Interviewer: The target is the SPOR domain-containing protein from the Parcubacteria group: MKKTEEKRVWRLEGYDTFEGGHDAFYPIEGEYESESAAQTAARQRLKKLERSQPSSSSGGQSSTGIQDRVYIVRPNGEKYRFSG
The parent sequence at the outset is this 93-residue minibinder: GLNWIRIEVESLLKESDLKKIKKRVKPLFRRIIDILPYFDDDNGPTAVKLTRIAQYLNEILYIGHVGKQKGEPDRIVLTKIRTNLNQILVILQ

Co-folded model of the target and the binder:
């Protein structure tokens, strides 16, 4: 059978809102066999990022939130922001 | 353990270049977020410590970002950052 389809792996990237621009993206470890698996992983990472926002007990409080964004990268290289 | 975090934080306390601090804090924060899913209990003692450390690292990045925006003197920004780094060491005692 001819290999006419590339391996279909989804990946995650983070986006650093304080850097901005093209270099704000950074790789997140992991490869996924489906978009649903990637979305589940992205949701888990967003949950950890949300819990890591500064609070009064950690010495900081920010109404703007200092949270990196999570993007899903499709096998063809297109990426979109995962929001939940 | 968490000794690798303590080593990096102690080294960061010796750094005075705000750009270098930012460049080192970001990957430290990202690695902590990377490893949190390996702790099944979000309320377990290690996961709670890592979450608290991540909160202080986020605060450090915020302090640096706002300080640059507002033109705060580097020594003032650095003092605020070092206060947060020392709190991480308290967690790791």
């Amino acid at each position: 059978m001819k290999k006419t389809e590339e391996k279909r792996v989804w990946r995650l990237e983070g986006y650093d809102t304080f850097e901005g621009g093209h270099d704000a993206f950074y790789p997140i470890e992991g490869e996924y066999e489906s978009e649903s698996a990637a979305q589940t992983a992205a949701r888990q990472r967003l949950k950890k990022l949300e819990r890591s926002q500064p609070s009064s007990s950690s010495g900081g409080q920010s109404s703007t939130g200092i949270q990196d964004r999570v993007y899903i990268v499709r096998p063809n290289g297109e990426k979109y922001r995962f929001s939940g | 353990g968490l000794n690798w975090i303590r080593i990096e934080v102690e080294s960061l306390l010796k750094e005075s270049d705000l750009k270098k601090i930012k460049k080192r804090v970001k990957p430290l924060f990202r690695r902590i977020i990377d490893i949190l899913p390996y702790f099944d209990d979000d309320n377990g003692p290690t996961a709670v410590k890592l979450t608290r450390i991540a909160q202080y690292l986020n605060e450090i990045l915020y302090i640096g970002h706002v300080g640059k925006q507002k033109g705060e003197p580097d020594r003032i920004v650095l003092t605020k950052i070092r206060t947060n780094l020392n709190q991480i060491l308290v967690i790791l005692q």
Every structure, and every gain, loss or tie discussed here, is a computational estimate rather than a measurement.

Interviewer: The first variant carries two mutations, Asp42→Asn and Arg52→His. Binder Asp42 sits in the loop after helix 2, with salt bridges to target Lys48 and Arg51 and a backbone hydrogen bond to Arg51. Binder Arg52, in helix 3, has no steady contact. Is the Asp42→Asn, Arg52→His variant worse at binding than the running best?

Designer: Yes, it is predicted to be worse, so the parent sequence stays as it is. Asn42 holds no steady contact with the target, and neither does His52. Nearby, binder Asn58 also loses its hydrogen bond to target Ser52. The likely reason is charge: Asn is neutral and can't form a salt bridge with Lys48 or Arg51.

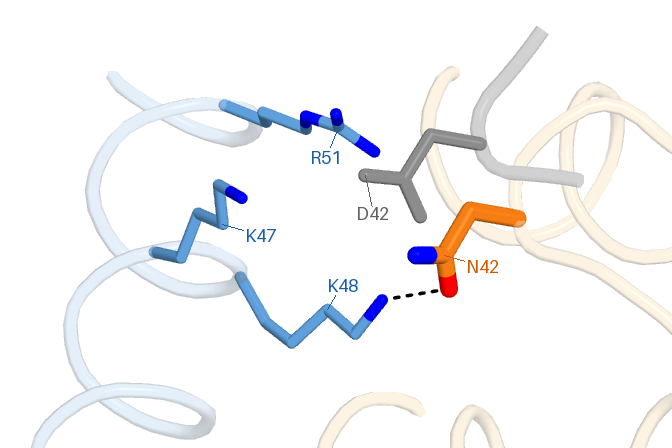
Asp42→Asn in close-up, with the old side chain gray, the new one orange and target residues Lys47, Lys48 and Arg51 blue. The close-ups each come from a single predicted structure, whose polar contacts are dashed; the discussion ignores those that don't recur across predictions.

Interviewer: Next come Pro37→Val and Lys70→Gly. Pro37, near the end of helix 2, packs against target Gln44, while Lys70, in helix 3, touches nothing steadily. What happens to affinity for the target when the pair is introduced into the binder?

Designer: Predicted affinity rises, and both mutations join the parent sequence. Val37 now packs against target Arg45 instead of Gln44, and the backbone of binder Phe39 gains a hydrogen bond to Lys48. Perhaps losing proline's rigid ring lets this stretch settle better, but the two mutations weren't separated.

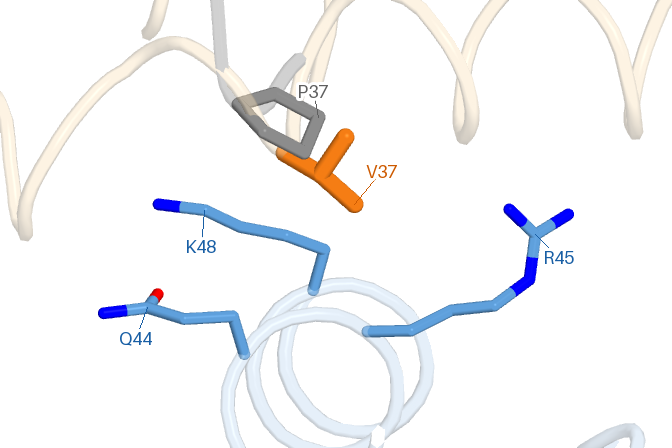
Pro37→Val in close-up, beside target residues Gln44, Arg45 and Lys48.

Interviewer: Now Asn58→Asp with Thr83→Ile. Asn58, in helix 3, hydrogen-bonds to the backbone of target Ser52 and packs against Pro54. Thr83, in helix 4, is away from any steady contact. Would this pair be a step backward for this binder?

Designer: No, a step forward by the predictions, and both mutations are kept. Asp58 trades its old partners for target Gln53, which it both packs against and hydrogen-bonds. Binder Phe29 also picks up Gln53, and binder Tyr62 shifts from target Phe18 to Ile66. That is mostly an exchange of contacts, so it doesn't clearly explain the gain, and Ile83 may contribute.

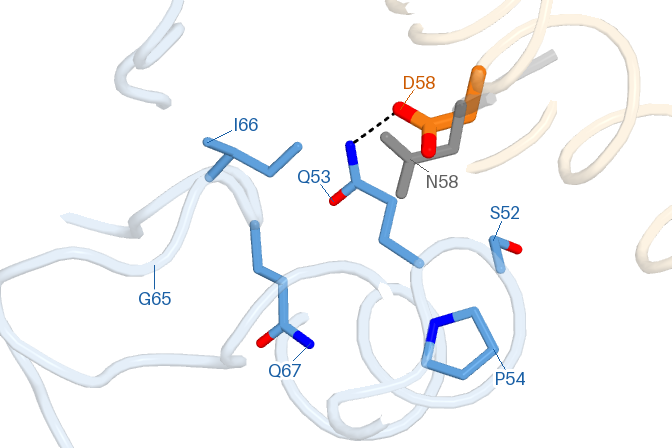
Asn58→Asp in close-up, near target residues Ser52, Gln53, Pro54 and Ile66.

Interviewer: The next variant has Lys26→Glu and Ala54→Ser. Lys26, in helix 2, forms salt bridges with target Asp16 and Glu19. Ala54, in helix 3, makes only slight contact with Ser52. Does the pair give this binder better affinity for the target than the running best has?

Designer: No, much poorer predicted affinity, and the parent sequence is unchanged. The model no longer settles on a way for the two proteins to dock, so there are no new contacts to read. The probable culprit is Glu26, which sets a negative charge opposite two negative target residues.

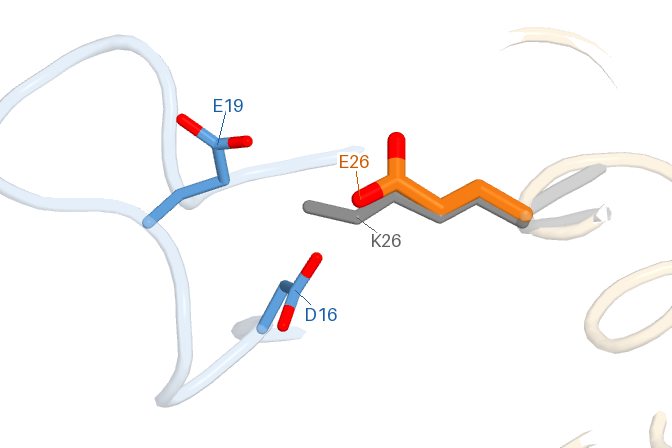
Lys26→Glu, laid onto the parent's pose, facing target residues Asp16 and Glu19.

Interviewer: Then Lys26→Trp and Arg30→Leu, both in helix 2. Lys26 has those same two salt bridges, and Arg30 pairs with target Asp16 while packing against Tyr26. Is this variant worse at binding than the running best?

Designer: Yes, far worse as predicted, and neither mutation is carried forward. Again the docked arrangement is uncertain. Both replacements are uncharged, so the binder probably loses its attraction to the acidic patch at Asp16 and Glu19.

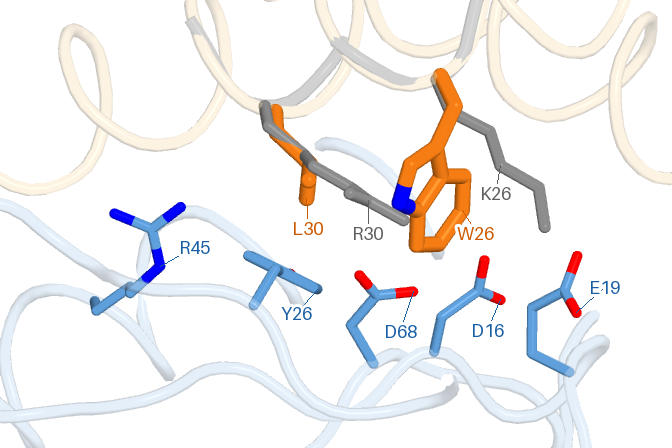
Lys26→Trp and Arg30→Leu, laid onto the parent's pose, near target residues Asp16, Glu19 and Tyr26.

Interviewer: Ile33→Tyr and Thr51→Gln follow. Ile33, in helix 2, packs against target Arg45 and Leu49, and Thr51, in helix 3, packs against Arg51. What happens to affinity when both go in?

Designer: Predicted affinity falls sharply, and the parent sequence stands. No reliable pose emerges. Both new side chains are larger than the ones they replace, so crowding is a plausible cause, though the model can't say at which position.

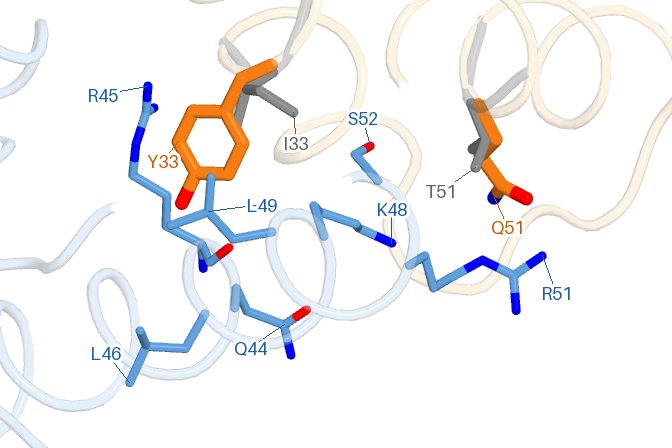
Ile33→Tyr and Thr51→Gln, laid onto the parent's pose, near target residues Arg45, Leu49 and Arg51.

Interviewer: What about Val37→Ile and Leu61→Ile? Val37, in helix 2, packs against target Arg45, and Leu61, in helix 3, just grazes Phe18. Would this be a step backward?

Designer: No, more like standing still in the predictions, so the parent sequence isn't replaced. Ile37 reaches Lys48 as well as Arg45, and Ile61 packs more fully against Phe18. All four side chains are aliphatic and similar in size, which fits the small effect.

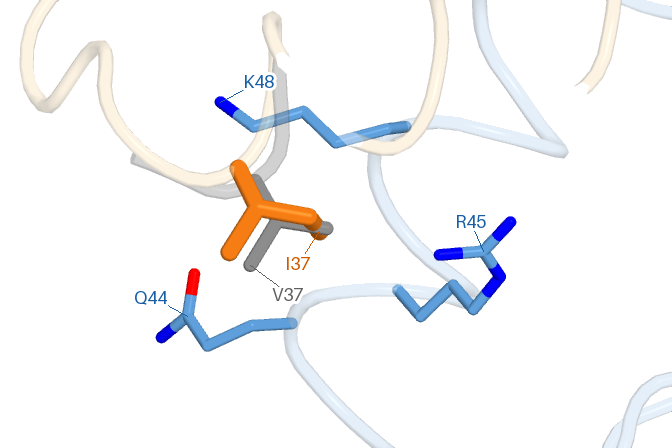
Val37→Ile in close-up, beside target residues Gln44, Arg45 and Lys48.

Interviewer: Next, Phe29→Met and Arg30→Lys in helix 2. Phe29 packs against target Leu49, Ser52 and Gln53, while Arg30 pairs with Asp16 and packs against Tyr26. Does this variant have better affinity than the running best?

Designer: No, far poorer affinity is predicted, and both mutations are dropped. The model finds no dependable pose. Lys30 keeps the positive charge, so charge loss can't be the explanation. Losing the aromatic ring at 29 may matter, but the pair leaves that open.

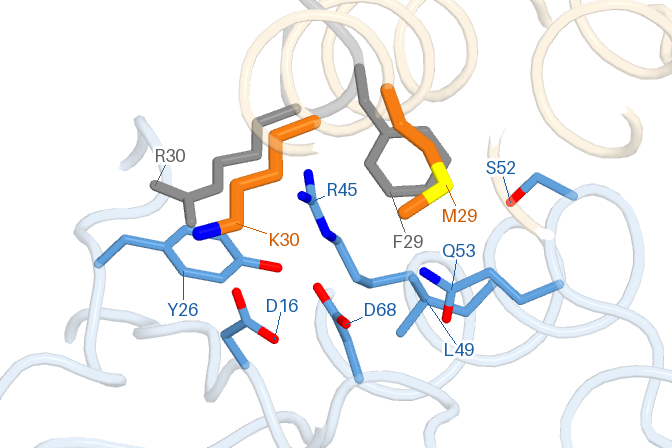
Phe29→Met and Arg30→Lys in close-up, near target residues Asp16, Tyr26, Leu49 and Gln53.

Interviewer: Phe29→Gln comes with Asp42→Gln. Phe29 has the contacts just described. Asp42 now forms salt bridges with target Lys47, Lys48 and Arg51, and also packs against Arg51 and hydrogen-bonds to it through its backbone. Is the variant worse at binding?

Designer: Yes, far worse by prediction, with the parent sequence retained. Gln29 keeps only Gln53, through packing and a hydrogen bond. Gln42 keeps only the backbone hydrogen bond to Arg51. Around them, binder Lys26 swaps Glu19 for Asp68, and Leu36 loses Lys48. The likely cost is a greasy ring and a negative charge both giving way to neutral, polar side chains.

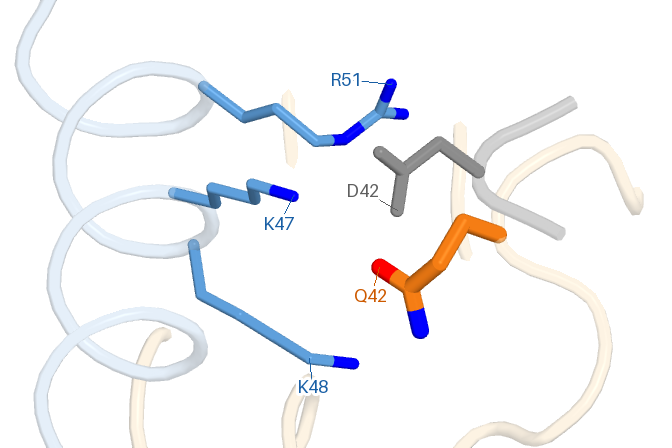
Asp42→Gln in close-up, beside target residues Lys47, Lys48 and Arg51.

Interviewer: Gln55→Ser and Asp58→Asn are both in helix 3. Gln55 hydrogen-bonds to the backbone of target Arg51 and packs against Ser52, and Asp58 engages Gln53. What happens to affinity with this pair?

Designer: Predicted affinity falls, and the parent sequence keeps Gln55 and Asp58. Ser55 still packs against Ser52 but loses the hydrogen bond, probably because it is shorter. Asn58 returns to the Ser52 backbone and Pro54, and binder Phe29 loses Ser52 and Gln53. The two effects can't be separated.

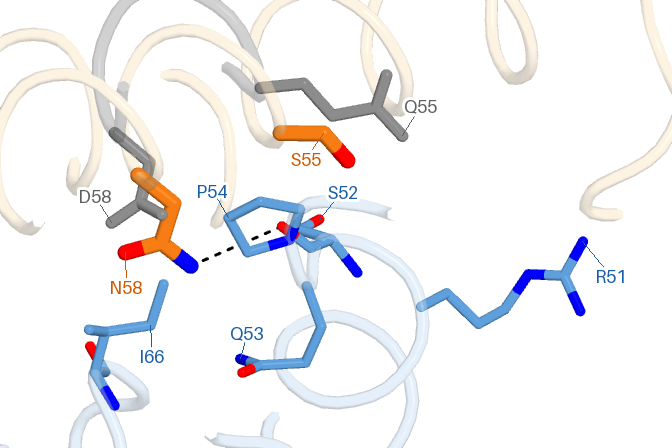
Gln55→Ser and Asp58→Asn in close-up, near target residues Arg51, Ser52, Gln53 and Pro54.

Interviewer: Asp42→Tyr is paired with Ala54→Leu. Asp42 still has its three salt bridges, and Ala54 still only grazes target Ser52. Would this be a step backward?

Designer: Yes, predicted binding worsens greatly, and neither mutation is kept. The docked pose isn't trustworthy. Tyr42 gives up the negative charge facing Lys47, Lys48 and Arg51, which is the likeliest problem, though the bulkier Leu54 could add to it.

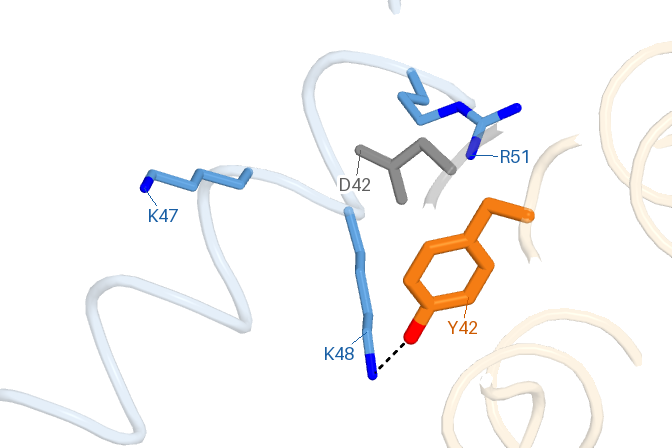
Asp42→Tyr in close-up, facing target residues Lys47, Lys48 and Arg51.

Interviewer: Now Lys26→Arg with Asp42→Asn. Lys26 pairs with target Asp16 and Glu19, and Asp42 with its basic trio. Does this variant bind better than the running best?

Designer: No, the predicted affinity is far poorer, so the parent sequence remains. Arg26 preserves both salt bridges and also packs against Asp16, and binder Tyr62 gains Phe18. Asn42, however, holds no steady contact. Since Arg26 keeps its charge and partners, the lost charge at 42 is the more likely cause.

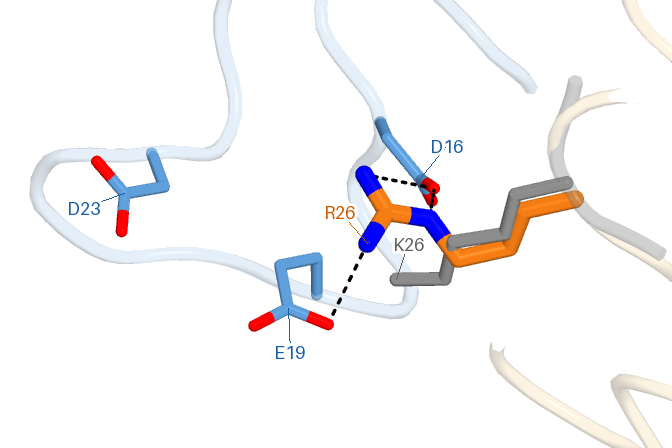
Lys26→Arg in close-up, near target residues Asp16, Glu19 and Asp23.

Interviewer: Asp34→His and Leu36→Ile are next, both in helix 2. Asp34 forms a salt bridge with target Arg45, and Leu36 packs against Lys48. Is the variant worse at binding than the running best?

Designer: Yes, far worse in the predictions, and the parent sequence is untouched. The model gives no firm pose. His34 can't supply the negative charge that pairs with Arg45, whereas Leu36→Ile is a mild change, so position 34 is the likelier source.

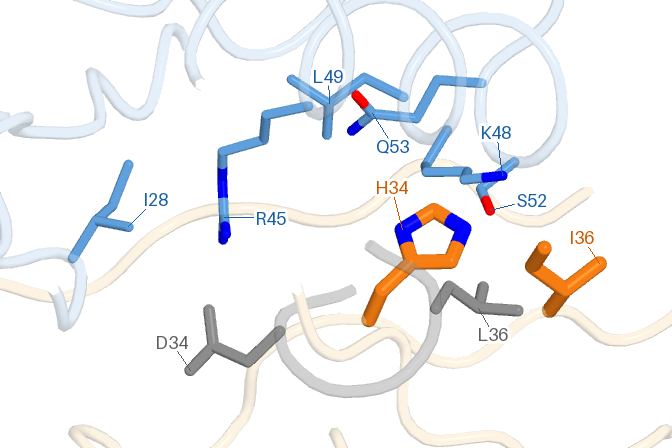
Asp34→His and Leu36→Ile, laid onto the parent's pose, near target residues Arg45, Lys48 and Leu49.

Interviewer: Gln55→Arg arrives with Leu61→Ile, both in helix 3. Gln55 hydrogen-bonds to the backbone of target Arg51 and packs against Ser52, and Leu61 grazes Phe18. What happens to affinity?

Designer: Predicted affinity rises, and both mutations enter the parent sequence. Arg55 keeps the same two contacts as Gln55, Ile61 packs properly against Phe18, and Asp42 loses its salt bridge with Lys47. The firmer packing on Phe18 may help, but Leu61→Ile also appeared in the earlier tie, so the source of the gain stays unclear.

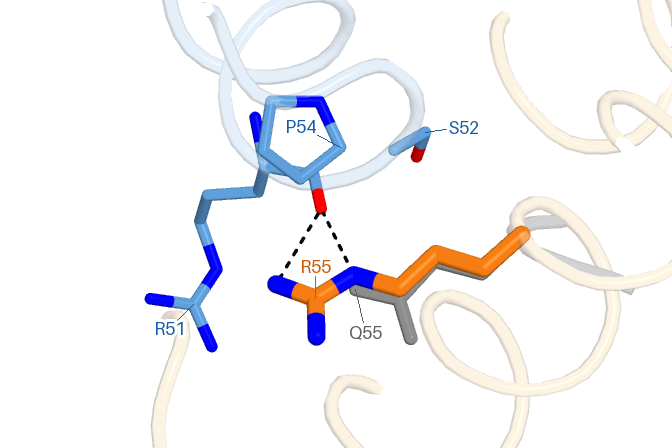
Gln55→Arg in close-up, near target residues Arg51, Ser52 and Pro54.

Interviewer: Then Gly44→Ile and Asp58→Ser. Gly44, in the loop, has no steady contact, and Asp58, in helix 3, packs against and hydrogen-bonds to target Gln53. Would this be a step backward?

Designer: Yes, predicted binding worsens by a wide margin, and the parent sequence holds. With no settled pose, the contacts can't explain why. Ile44 is a large change from glycine in a loop and may disturb it, while Ser58 is shorter and uncharged. Either could be responsible.

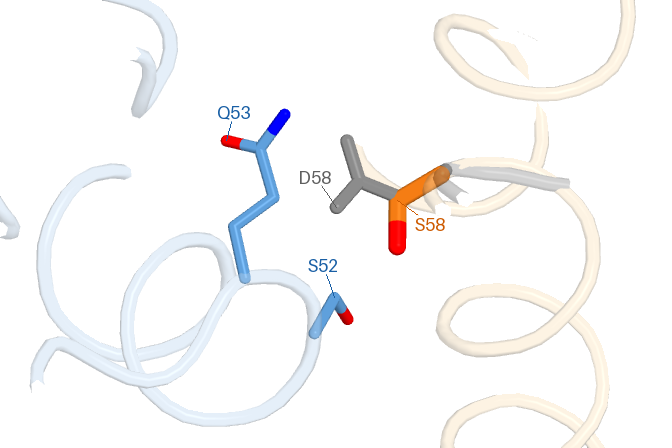
Asp58→Ser, laid onto the parent's pose, beside target residues Ser52 and Gln53.

Interviewer: Phe29→Leu is combined with Asp58→Asn. Phe29 packs against target Leu49, Ser52 and Gln53, and Asp58 contacts Gln53. Does this pair give better affinity?

Designer: No, poorer predicted affinity, and both are left out. Leu29 makes no steady contact, perhaps because it is smaller and lacks the ring. Asn58 hydrogen-bonds to Ser52, side chain and backbone, and packs against Pro54. Binder Asp42 loses its backbone hydrogen bond to Arg51, and Tyr62 trades Ile66 for Phe18.

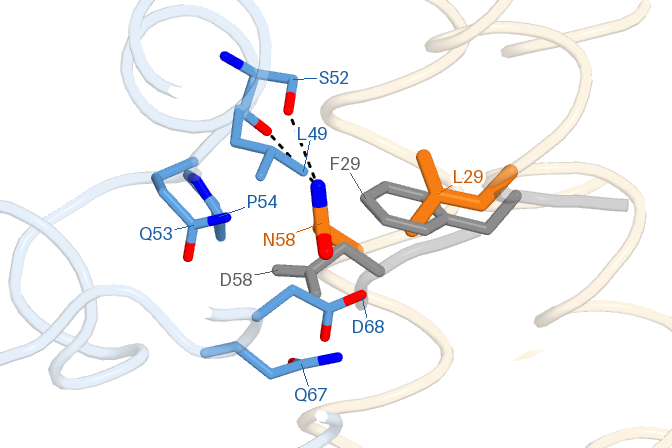
Phe29→Leu and Asp58→Asn in close-up, near target residues Leu49, Ser52, Gln53 and Pro54.

Interviewer: And Arg30→Tyr with Asp34→Asn, in helix 2? Arg30 pairs with target Asp16 and packs against Tyr26, and Asp34 pairs with Arg45. Is this variant worse at binding?

Designer: Yes, far worse by prediction, and the parent sequence is kept. Tyr30 still packs against Tyr26 and gains a hydrogen bond to Asp68, while Asn34 hydrogen-bonds to Arg45. Both salt bridges are gone, though, and those new hydrogen bonds apparently don't make up for them.

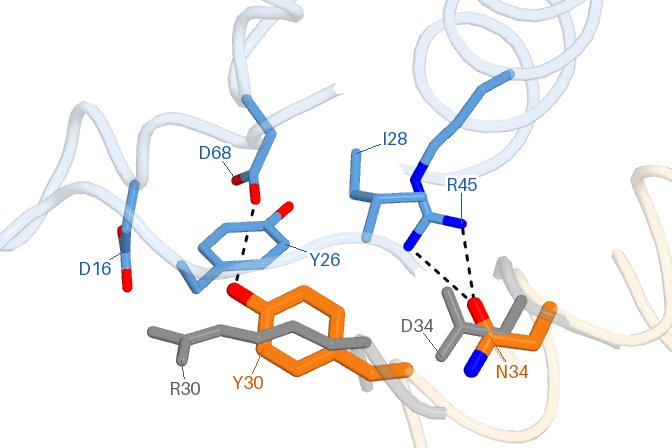
Arg30→Tyr and Asp34→Asn in close-up, near target residues Asp16, Tyr26, Arg45 and Asp68.

Interviewer: Where does that leave the best design?

Designer: It is the starting binder plus Pro37→Val, Lys70→Gly, Asn58→Asp, Thr83→Ile, Gln55→Arg and Leu61→Ile, and it is predicted to bind far better than the start: GLNWIRIEVESLLKESDLKKIKKRVKPLFRRIIDILVYFDDDNGPTAVKLTRIARYLDEIIYIGHVGKQGGEPDRIVLTKIRINLNQILVILQ

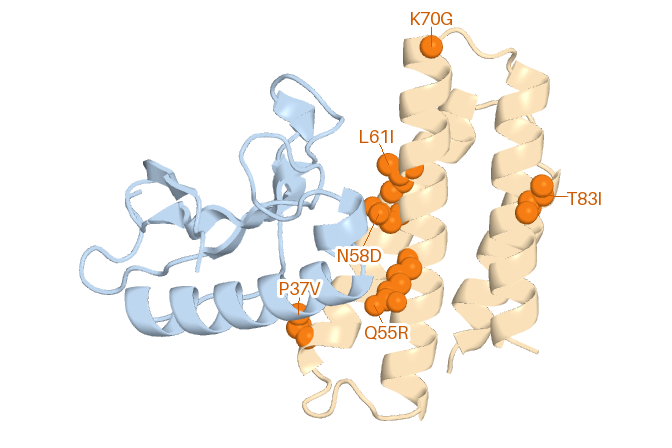
The whole final complex, with the target pale blue, the binder pale orange and the side chains that differ from the start shown as orange spheres.

Interviewer: So what does this target want from a binder?

Designer: The predictions favor matching its charges. Target Asp16 and Glu19 call for positive side chains at binder positions 26 and 30. Arginine at 26 keeps the salt bridges, but at 30 even lysine came with a steep loss, alongside a change at 29. Target Arg45, Lys48 and Arg51 call for aspartate at 34 and 42. Every neutral replacement tried at 42 accompanied a loss.

Between those charges, the target wants greasy packing. Phenylalanine at 29 covers Leu49, Ser52 and Gln53, and variants with Met, Gln or Leu there all fared worse. Ile33 and Leu36 sit against Arg45, Lys48 and Leu49. Position 37 accepts Val, and probably Ile, while Ile61 suits Phe18.

In helix 3, the predictions favor a long polar side chain at 55, Gln or Arg, and aspartate at 58. What to avoid is reversing or removing the charges, trimming Phe29, or adding bulk at 33. Because every variant carried two mutations, each of these lessons is a strong hint at most, and single mutations would be the way to test them.